The target is the ferrous iron transporter FeoA-like domain-containing protein from Bacillota.

Target sequence: MVQPWNLAALGEGESGYVISVSTHPALKHRLEDLGLIPGTRVTCMARSPAGDPCAYLIRGALIALRQADAREIALRPAQEWRG

Starting nanobody sequence: EVQLVESGGGLVQPGGSLTLSCAASGSDTDFFIEAWYRQAPGKKRELVAGIVGPAFPFYMDSVKGRFTISRDNAKNSVYLQMNSLRAEDTAVYYCAALPVIDLGTLYWGQGTLVTVSS

Co-folded model of the target and the binder:
Amino acid sequence: MVQPWNLAALGEGESGYVISVSTHPALKHRLEDLGLIPGTRVTCMARSPAGDPCAYLIRGALIALRQADAREIALRPAQEWRG
Amino acid sequence: EVQLVESGGGLVQPGGSLTLSCAASGSDTDFFIEAWYRQAPGKKRELVAGIVGPAFPFYMDSVKGRFTISRDNAKNSVYLQMNSLRAEDTAVYYCAALPVIDLGTLYWGQGTLVTVSS
């Protein structure tokens, strides 16, 4: 476990699975209400040309997150070492 | 507060084209995301296409190559050009937007009906 991967590291079209959500409490509650909880698959749909914000798809819900917030969401890669 | 008004819906034959418009009004028109969703009779609302920032569009597979999303910042408007329409594109189309100051969920318009029928 030497790869601290997070939502901000996803490129367009890439997916990962949530390990933890450590954003500030108000945002964390909103994300959890949308289903962003451990084990949930999240996909980066688009990145802003400025790199901030990015559009993410969570179980059919589309949201925008700034990279500062996305860095606080730890992910496991969809394509793991052994799967 | 942001308000979104869709227009441009109507009846069109299969293979035809239609342009939907979404005009935004309110005190803040800078958006992180603008998107089009649609809801067919008896189905859940589904994402169709979106645009991040000034010019980075994305499309769901069912519409890639047929639909084009664009933004006109001078008019605070987003457009969905729909070409090669099929019966399965029949739905109420909804504009949605996420203002720059809101990191939560999208705001929604009232919808505009598109009917693709021979």
């Amino acid at each position: 476990m030497v790869q601290p991967w997070n939502l901000a590291a996803l490129g367009e079209g890439e997916s990962g699975y949530v390990i933890s959500v450590s954003t500030h409490p108000a945002l964390k509650h909103r994300l959890e209400d949308l289903g962003l909880i451990p084990g949930t698959r999240v996909t980066c749909m688009a990145r802003s040309p400025a790199g901030d914000p990015c559009a993410y798809l969570i179980r059919g819900a589309l949201i925008a997150l700034r990279q500062a917030d996305a860095r606080e969401i730890a992910l496991r890669p969809a394509q793991e070492w052994r799967g | 507060e942001v308000q979104l008004v869709e227009s441009g819906g109507g009846l069109v034959q299969p293979g035809g084209s239609l342009t939907l418009s979404c005009a935004a009004s309110g005190s803040d028109t800078d958006f992180f995301i603008e998107a089009w969703y649609r809801q067919a009779p008896g189905k859940k609302r589904e994402l169709v296409a979106g645009i991040v920032g000034p010019a980075f569009p994305f499309y769901m597979d069912s519409v890639k190559g047929r639909f084009t999303i664009s933004r006109d910042n001078a008019k605070n408007s987003v457009y969905l050009q729909m070409n090669s329409l099929r019966a399965e594109d029949t739905a109420v189309y909804y504009c949605a937007a996420l203002p720059v100051i809101d990191l939560g969920t999208l705001y929604w318009g009232q919808g505009t009906l598109v009917t693709v029928s021979s």

All structures and outcomes here are computed predictions, with no laboratory measurement behind them.

## Mutant 1

After the edit of Ile101 to Ser in CDR3, the binder is predicted to lose affinity relative to the parent sequence, the best design so far. Ile101 has no steady target contact and the mutant cannot be placed with confidence, so the contacts do not explain the loss. The edit is dropped.

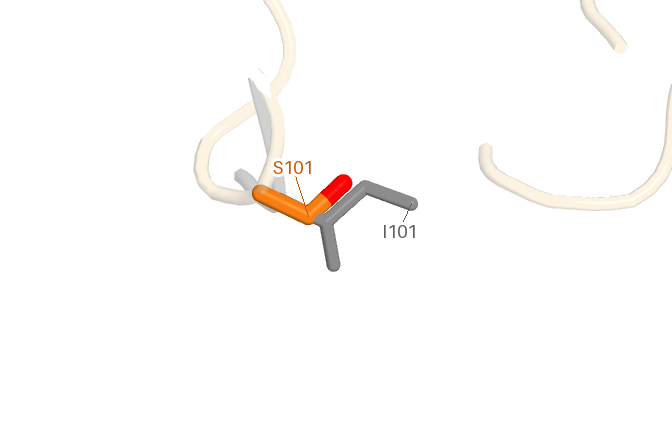
Ile101 to Ser, overlaid on the parent pose, with the old side chain gray and the new orange; target residues, blue elsewhere, are too distant to draw. Dashes in these pictures mark polar contacts in a single prediction; the text goes by what most predictions agree on, which may be fewer bonds.

## Mutant 2

Should Val52 to Leu in CDR2 and Val100 to Asp in CDR3 be adopted, the target is expected to be held far more tightly. Val52 rests on target Ala55, whereas the longer leucine reaches target Ala46, Arg47, Ser48 and Cys54. Position 100 gives up its backbone hydrogen bond to target Arg66, while binder Tyr37 gains contacts with target Gly60 and Leu62. Broader packing by leucine is a plausible cause, although neither edit is isolated. Both enter the parent sequence.

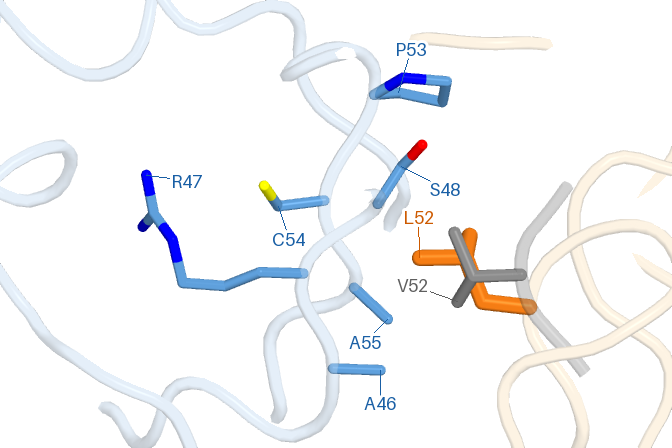
Val52 to Leu, beside target Ala46, Arg47, Ser48, Cys54 and Ala55.

## Mutant 3

With Asp102 to Trp in CDR3, the modelled binder appears to bind less tightly. Aspartate forms a salt bridge with target Arg66, despite lying near target Asp69. Tryptophan keeps the backbone hydrogen bond with target Ala64 and spreads over target His24, Leu27, Arg30 and Leu65, but this packing apparently cannot replace the charge pair. Asp102 stays.

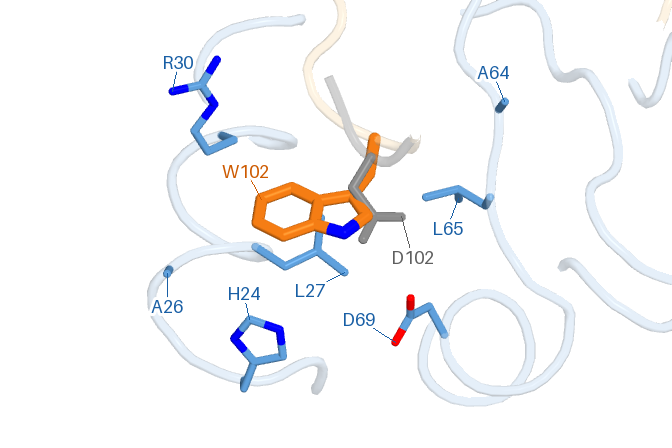
Asp102 to Trp, among target His24, Leu27, Arg30, Ala64 and Leu65.

## Mutant 4

Phe56 to Lys in CDR2 seems to help predicted binding. Phenylalanine lies against target Pro49, whereas lysine forms a salt bridge with target Glu12. A flexible, positive side chain probably suits this position because an acidic loop residue is within reach. The edit is carried forward.

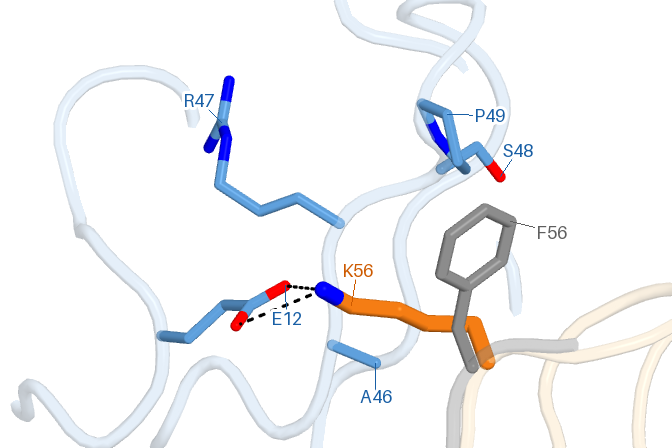
Phe56 to Lys, with target Glu12, Arg47 and Pro49.

## Mutant 5

With Lys56 to Ser and Phe58 to Leu in CDR2, plus Ile101 to Arg and Asp102 to Trp in CDR3, the binder is predicted to fall far short of the parent sequence. No reliable pose emerges. The edits remove the salt-bridge partners of target Glu12 and Arg66, take a ring from a hydrophobic patch, and replace Ile101, which by now touches target Arg66, with a like charge. Any of these could contribute, and none is kept.

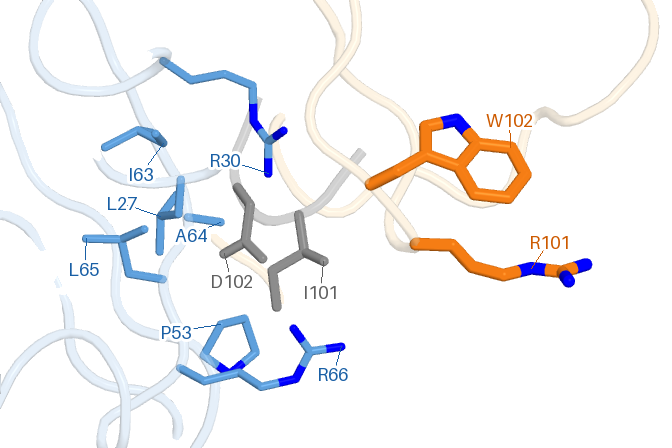
Asp102 to Trp and Ile101 to Arg, overlaid on the parent pose near target Leu27, Arg30, Pro53 and Arg66.

## Mutant 6

Carrying Phe32 to Tyr in CDR1 and Phe58 to Leu in CDR2, the binder is computed to bind less readily. Either ring at position 32 meets target Pro53. Leu58 still touches target Met45, Ala46 and Leu62 but misses Ala55, as binder Ile33 now does too. Poorer coverage of this nonpolar strand surface may explain the loss, though the tyrosine could share the blame. Both edits are dropped.

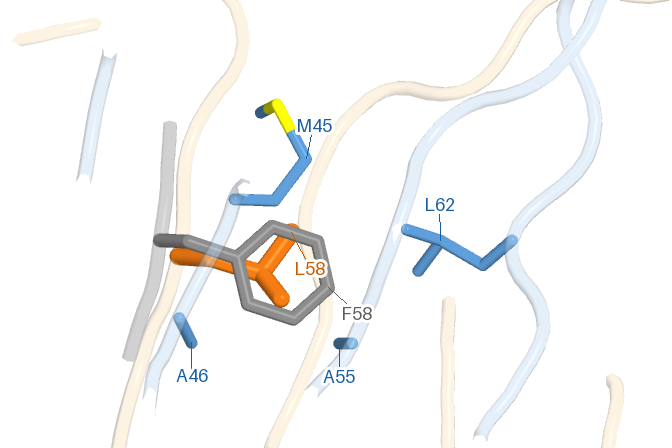
Phe58 to Leu, against target Met45, Ala46, Ala55 and Leu62.

## Mutant 7

After Pro54 to Gly in CDR2, together with Leu98 to Ile, Pro99 to Ser and Leu106 to Gln in CDR3, the binder shows a predicted gain in affinity. Position 98 moves from target Ile63 and Ala64 to Leu62; the other three make no lasting contact before or after. Binder Lys56 adds a hydrogen bond to the backbone of target Arg47, while binder Leu52 loses some packing. Removing prolines may let the loops settle differently, but no single edit can be credited. All four join the parent sequence.

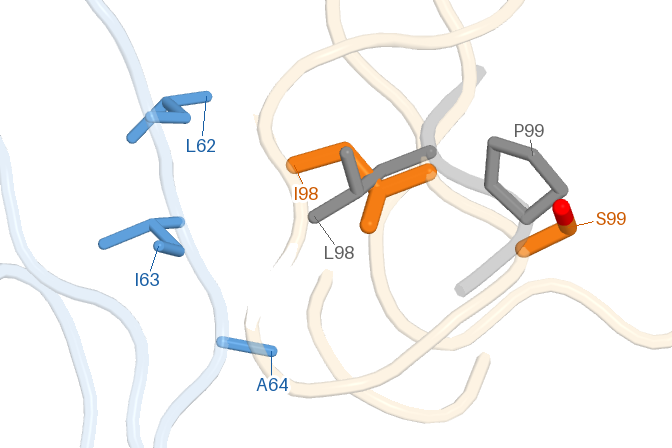
Leu98 to Ile and Pro99 to Ser, with target Leu62, Ile63 and Ala64.

## Mutant 8

Should Leu103 to Ile in CDR3 be adopted, the target is expected to be held about equally tightly. Both isomers lean on target Arg30, suggesting that branching matters little here. The parent sequence keeps leucine.

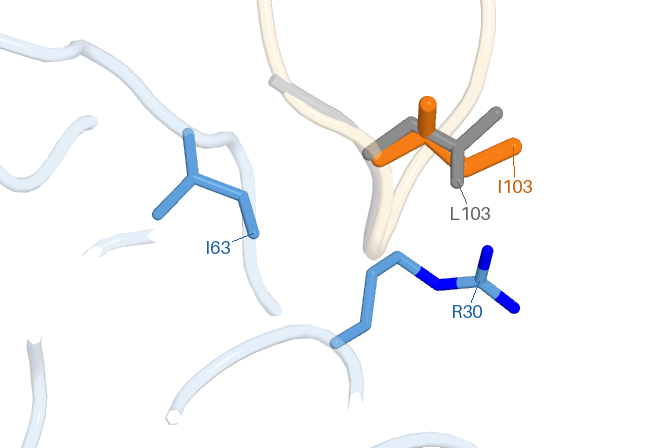
Leu103 to Ile, near target Arg30 and Ile63.

## Mutant 9

With Ile101 to Ser, now made in the current parent sequence, the modelled binder appears to bind less tightly. Here isoleucine sits against target Pro53, Leu65 and Arg66, contacts that the small, polar serine loses. Neighbouring binder Asp102 also loses its packing against target Leu27 and its backbone hydrogen bonds to target Arg30 and Ala64, so Ile101 may brace this stretch of CDR3. Isoleucine is retained.

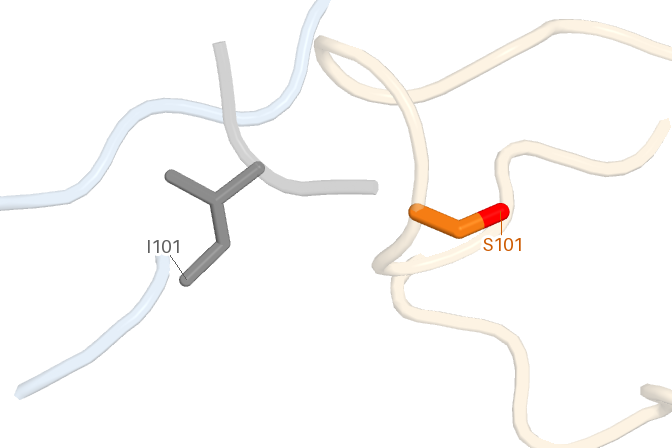
Ile101 to Ser, with the parent binder overlaid on the new pose and no target residue near enough to draw.

## Mutant 10

Pairing Phe58 to Leu in CDR2 with Gly104 to Leu in CDR3 seems to hurt predicted binding severely. Position 58 loses target Ala46 and Ala55. Gly104 only grazes target Leu62 and Ile63, whereas leucine reaches Leu27 and Arg30 on the target helix, and binder Ile98 and Ile101 lose packing. Both the missing ring and the added bulk may be costly. Neither edit is kept.

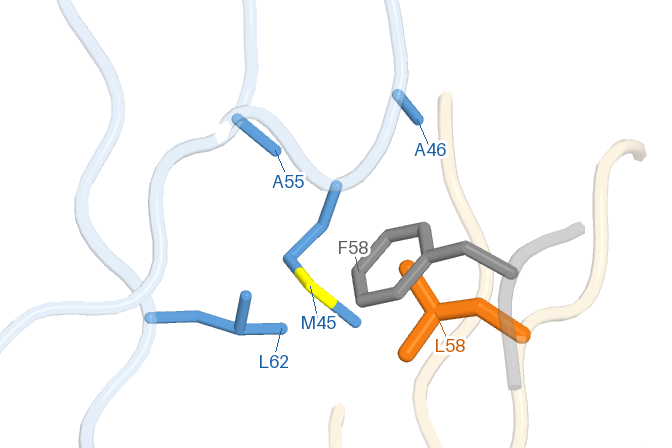
Phe58 to Leu, facing target Met45, Ala46, Ala55 and Leu62.

## Mutant 11

With Ile33 to Thr in CDR1, Leu52 to Phe in CDR2, and Asp102 to Lys and Leu103 to Ile in CDR3, the binder is predicted to underperform the parent sequence by a wide margin. Threonine loses isoleucine's packing against target Ala55 and Ala64. Phe52 leaves target Arg47 for Pro53, Cys54 and Ala55, and Lys102 pairs with target Asp69 instead of Arg66. Ile103, whose backbone now bonds to target Arg30, makes little difference alone, so the other edits are likelier causes. All are discarded.

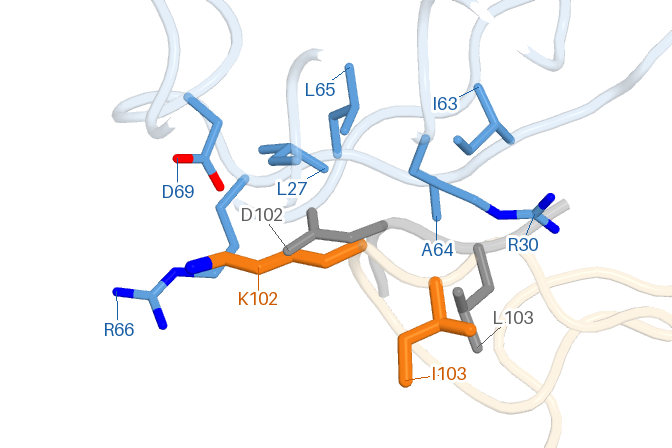
Asp102 to Lys and Leu103 to Ile, with target Leu27, Arg30, Arg66 and Asp69.

## Mutant 12

Bearing Ala35 to Val in CDR1, Leu52 to Ile in CDR2, and Ile101 to Leu and Gly104 to Leu in CDR3, the binder is computed to bind less readily. Position 35 still just brushes target Leu62, Ile52 loses target Arg47, Leu101 has no stable contact, and Leu104 meets the target helix. The pose shifts, obscuring individual effects, but preserving hydrophobicity without shape seems insufficient. The parent sequence stands.

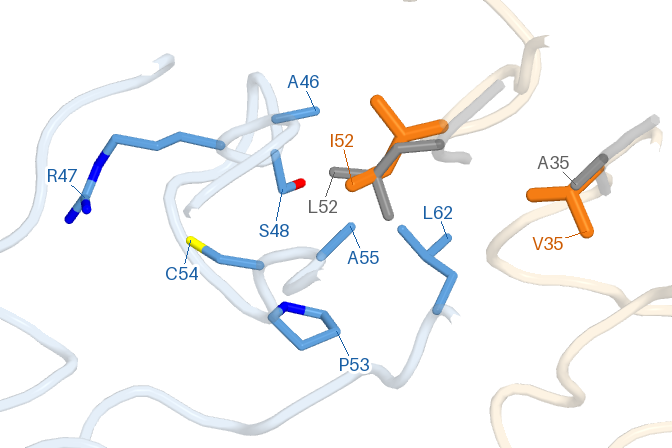
Leu52 to Ile and Ala35 to Val, with target Ala46, Arg47, Ser48 and Leu62.

## Mutant 13

After Leu103 to Trp in CDR3, predicted affinity is roughly level with that of the parent sequence. The large indole rests on target Arg30 as leucine does, so the position appears to tolerate bulk without profiting from it. Leucine stays.

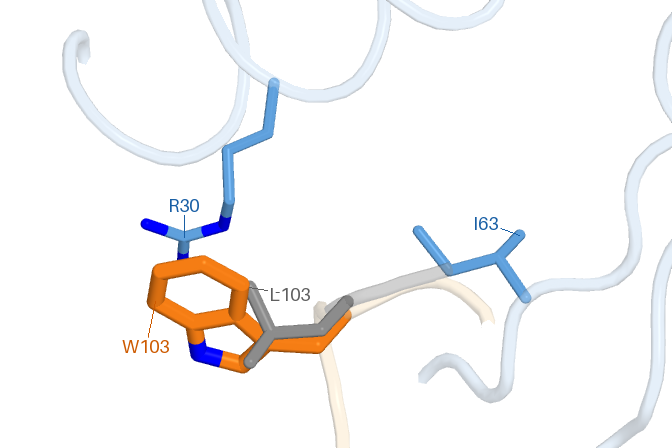
Leu103 to Trp, near target Arg30 and Ile63.

## Mutant 14

Should Glu34 to Met in CDR1 be adopted with Asp100 to Tyr, Ile101 to Ser and Gly104 to Thr in CDR3, the target is expected to be held more weakly. Position 34 remains without steady contact. Tyr100 engages target Pro53 and Arg66, and Thr104 engages target Arg30, but Ser101 again loses isoleucine's packing. The pose shifts, and binder Leu52 leaves target Arg47 and Ser48. The new contacts apparently do not offset these losses, and the edits are dropped.

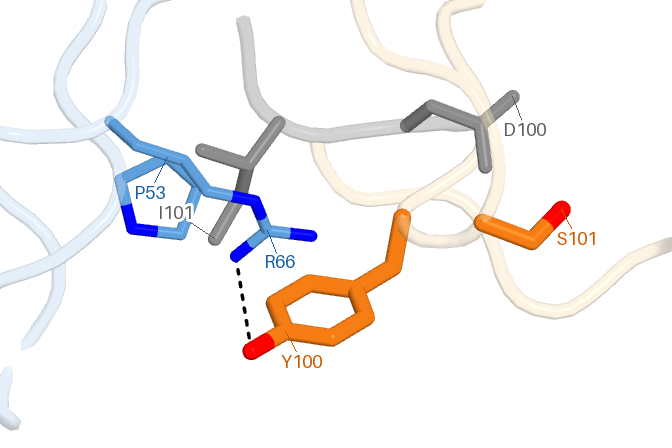
Ile101 to Ser and Asp100 to Tyr, with the parent binder overlaid on the new pose beside target Pro53 and Arg66.

## Mutant 15

Combining Lys56 to Asn, Phe58 to Val and Tyr59 to Met in CDR2 with Ile98 to Phe in CDR3 seems to hurt predicted binding greatly. Neutral Asn56 keeps the hydrogen bond to the backbone of target Arg47 but forfeits the salt bridge with target Glu12. Val58 misses target Ala46 and Ala55, Met59 loses a faint contact with target Met45, and Phe98 trades target Leu62 for Ile63. The lost charge and the lost ring at 58 are plausible causes, in keeping with earlier mutants. No edit is retained.

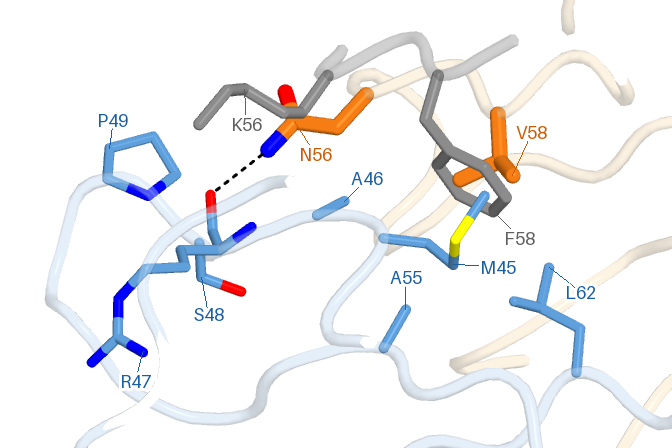
Phe58 to Val and Lys56 to Asn, with target Met45, Ala46, Arg47, Ala55 and Leu62.

## Mutant 16

With Phe32 to Tyr in CDR1, Leu52 to His in CDR2, and Asp102 to Arg and Gly104 to Phe in CDR3, the binder is predicted to bind far more weakly than the parent sequence. Tyr32 stays on target Pro53, and His52 bonds to that residue's backbone but loses target Arg47 and Ser48. Phe104 meets target Leu27 and Arg30. Arg102 loses aspartate's contacts and sets a positive charge beside target Arg66, a likely source of repulsion, although its share is not isolated. The parent sequence is unchanged.

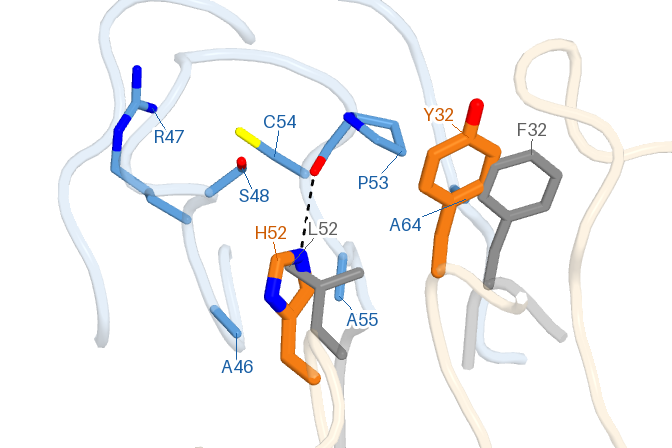
Leu52 to His and Phe32 to Tyr, with target Ala46, Arg47, Ser48 and Pro53.

## What the target favours

The best design is mutant 7, which also inherits Leu52, Lys56 and Asp100 and is predicted to bind far more tightly than the starting nanobody.

Final sequence: EVQLVESGGGLVQPGGSLTLSCAASGSDTDFFIEAWYRQAPGKKRELVAGILGGAKPFYMDSVKGRFTISRDNAKNSVYLQMNSLRAEDTAVYYCAAISDIDLGTQYWGQGTLVTVSS

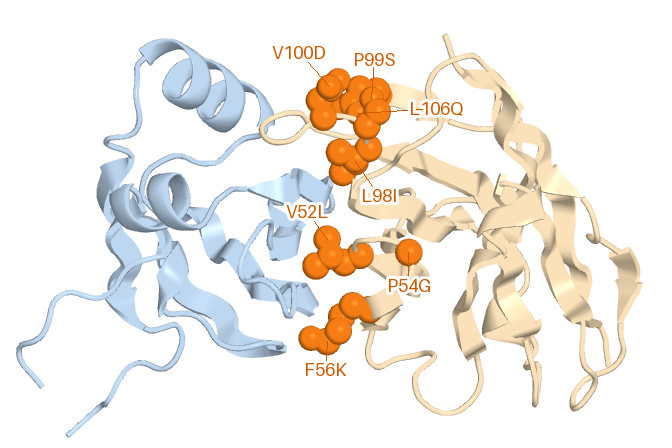
The final complex, with the target pale blue, the binder pale orange and side chains that differ from the start as orange spheres.

The predictions favour hydrophobic coverage of the target's strands around Met45, Ala46, Ala55, Leu57, Leu62 and Ala64, supplied by binder Phe58, Ile33, Ile98 and the framework residues Leu47 and Met60. Binder Leu52 extends this packing to target Arg47 and Ser48, while binder Phe32 and Ile101 cover target Pro53. They also favour two charge pairs: a positive binder residue at 56 for target Glu12, and an acidic one at 102 for target Arg66. Binder position 103 accepts leucine, isoleucine or tryptophan about equally.

Among single edits to the binder, the predictions disfavour serine at 101 and tryptophan at 102. Less certainly, because the evidence comes from combined edits, they argue against a smaller aliphatic residue at 58, a positive charge at 102 and a larger residue in place of Gly104.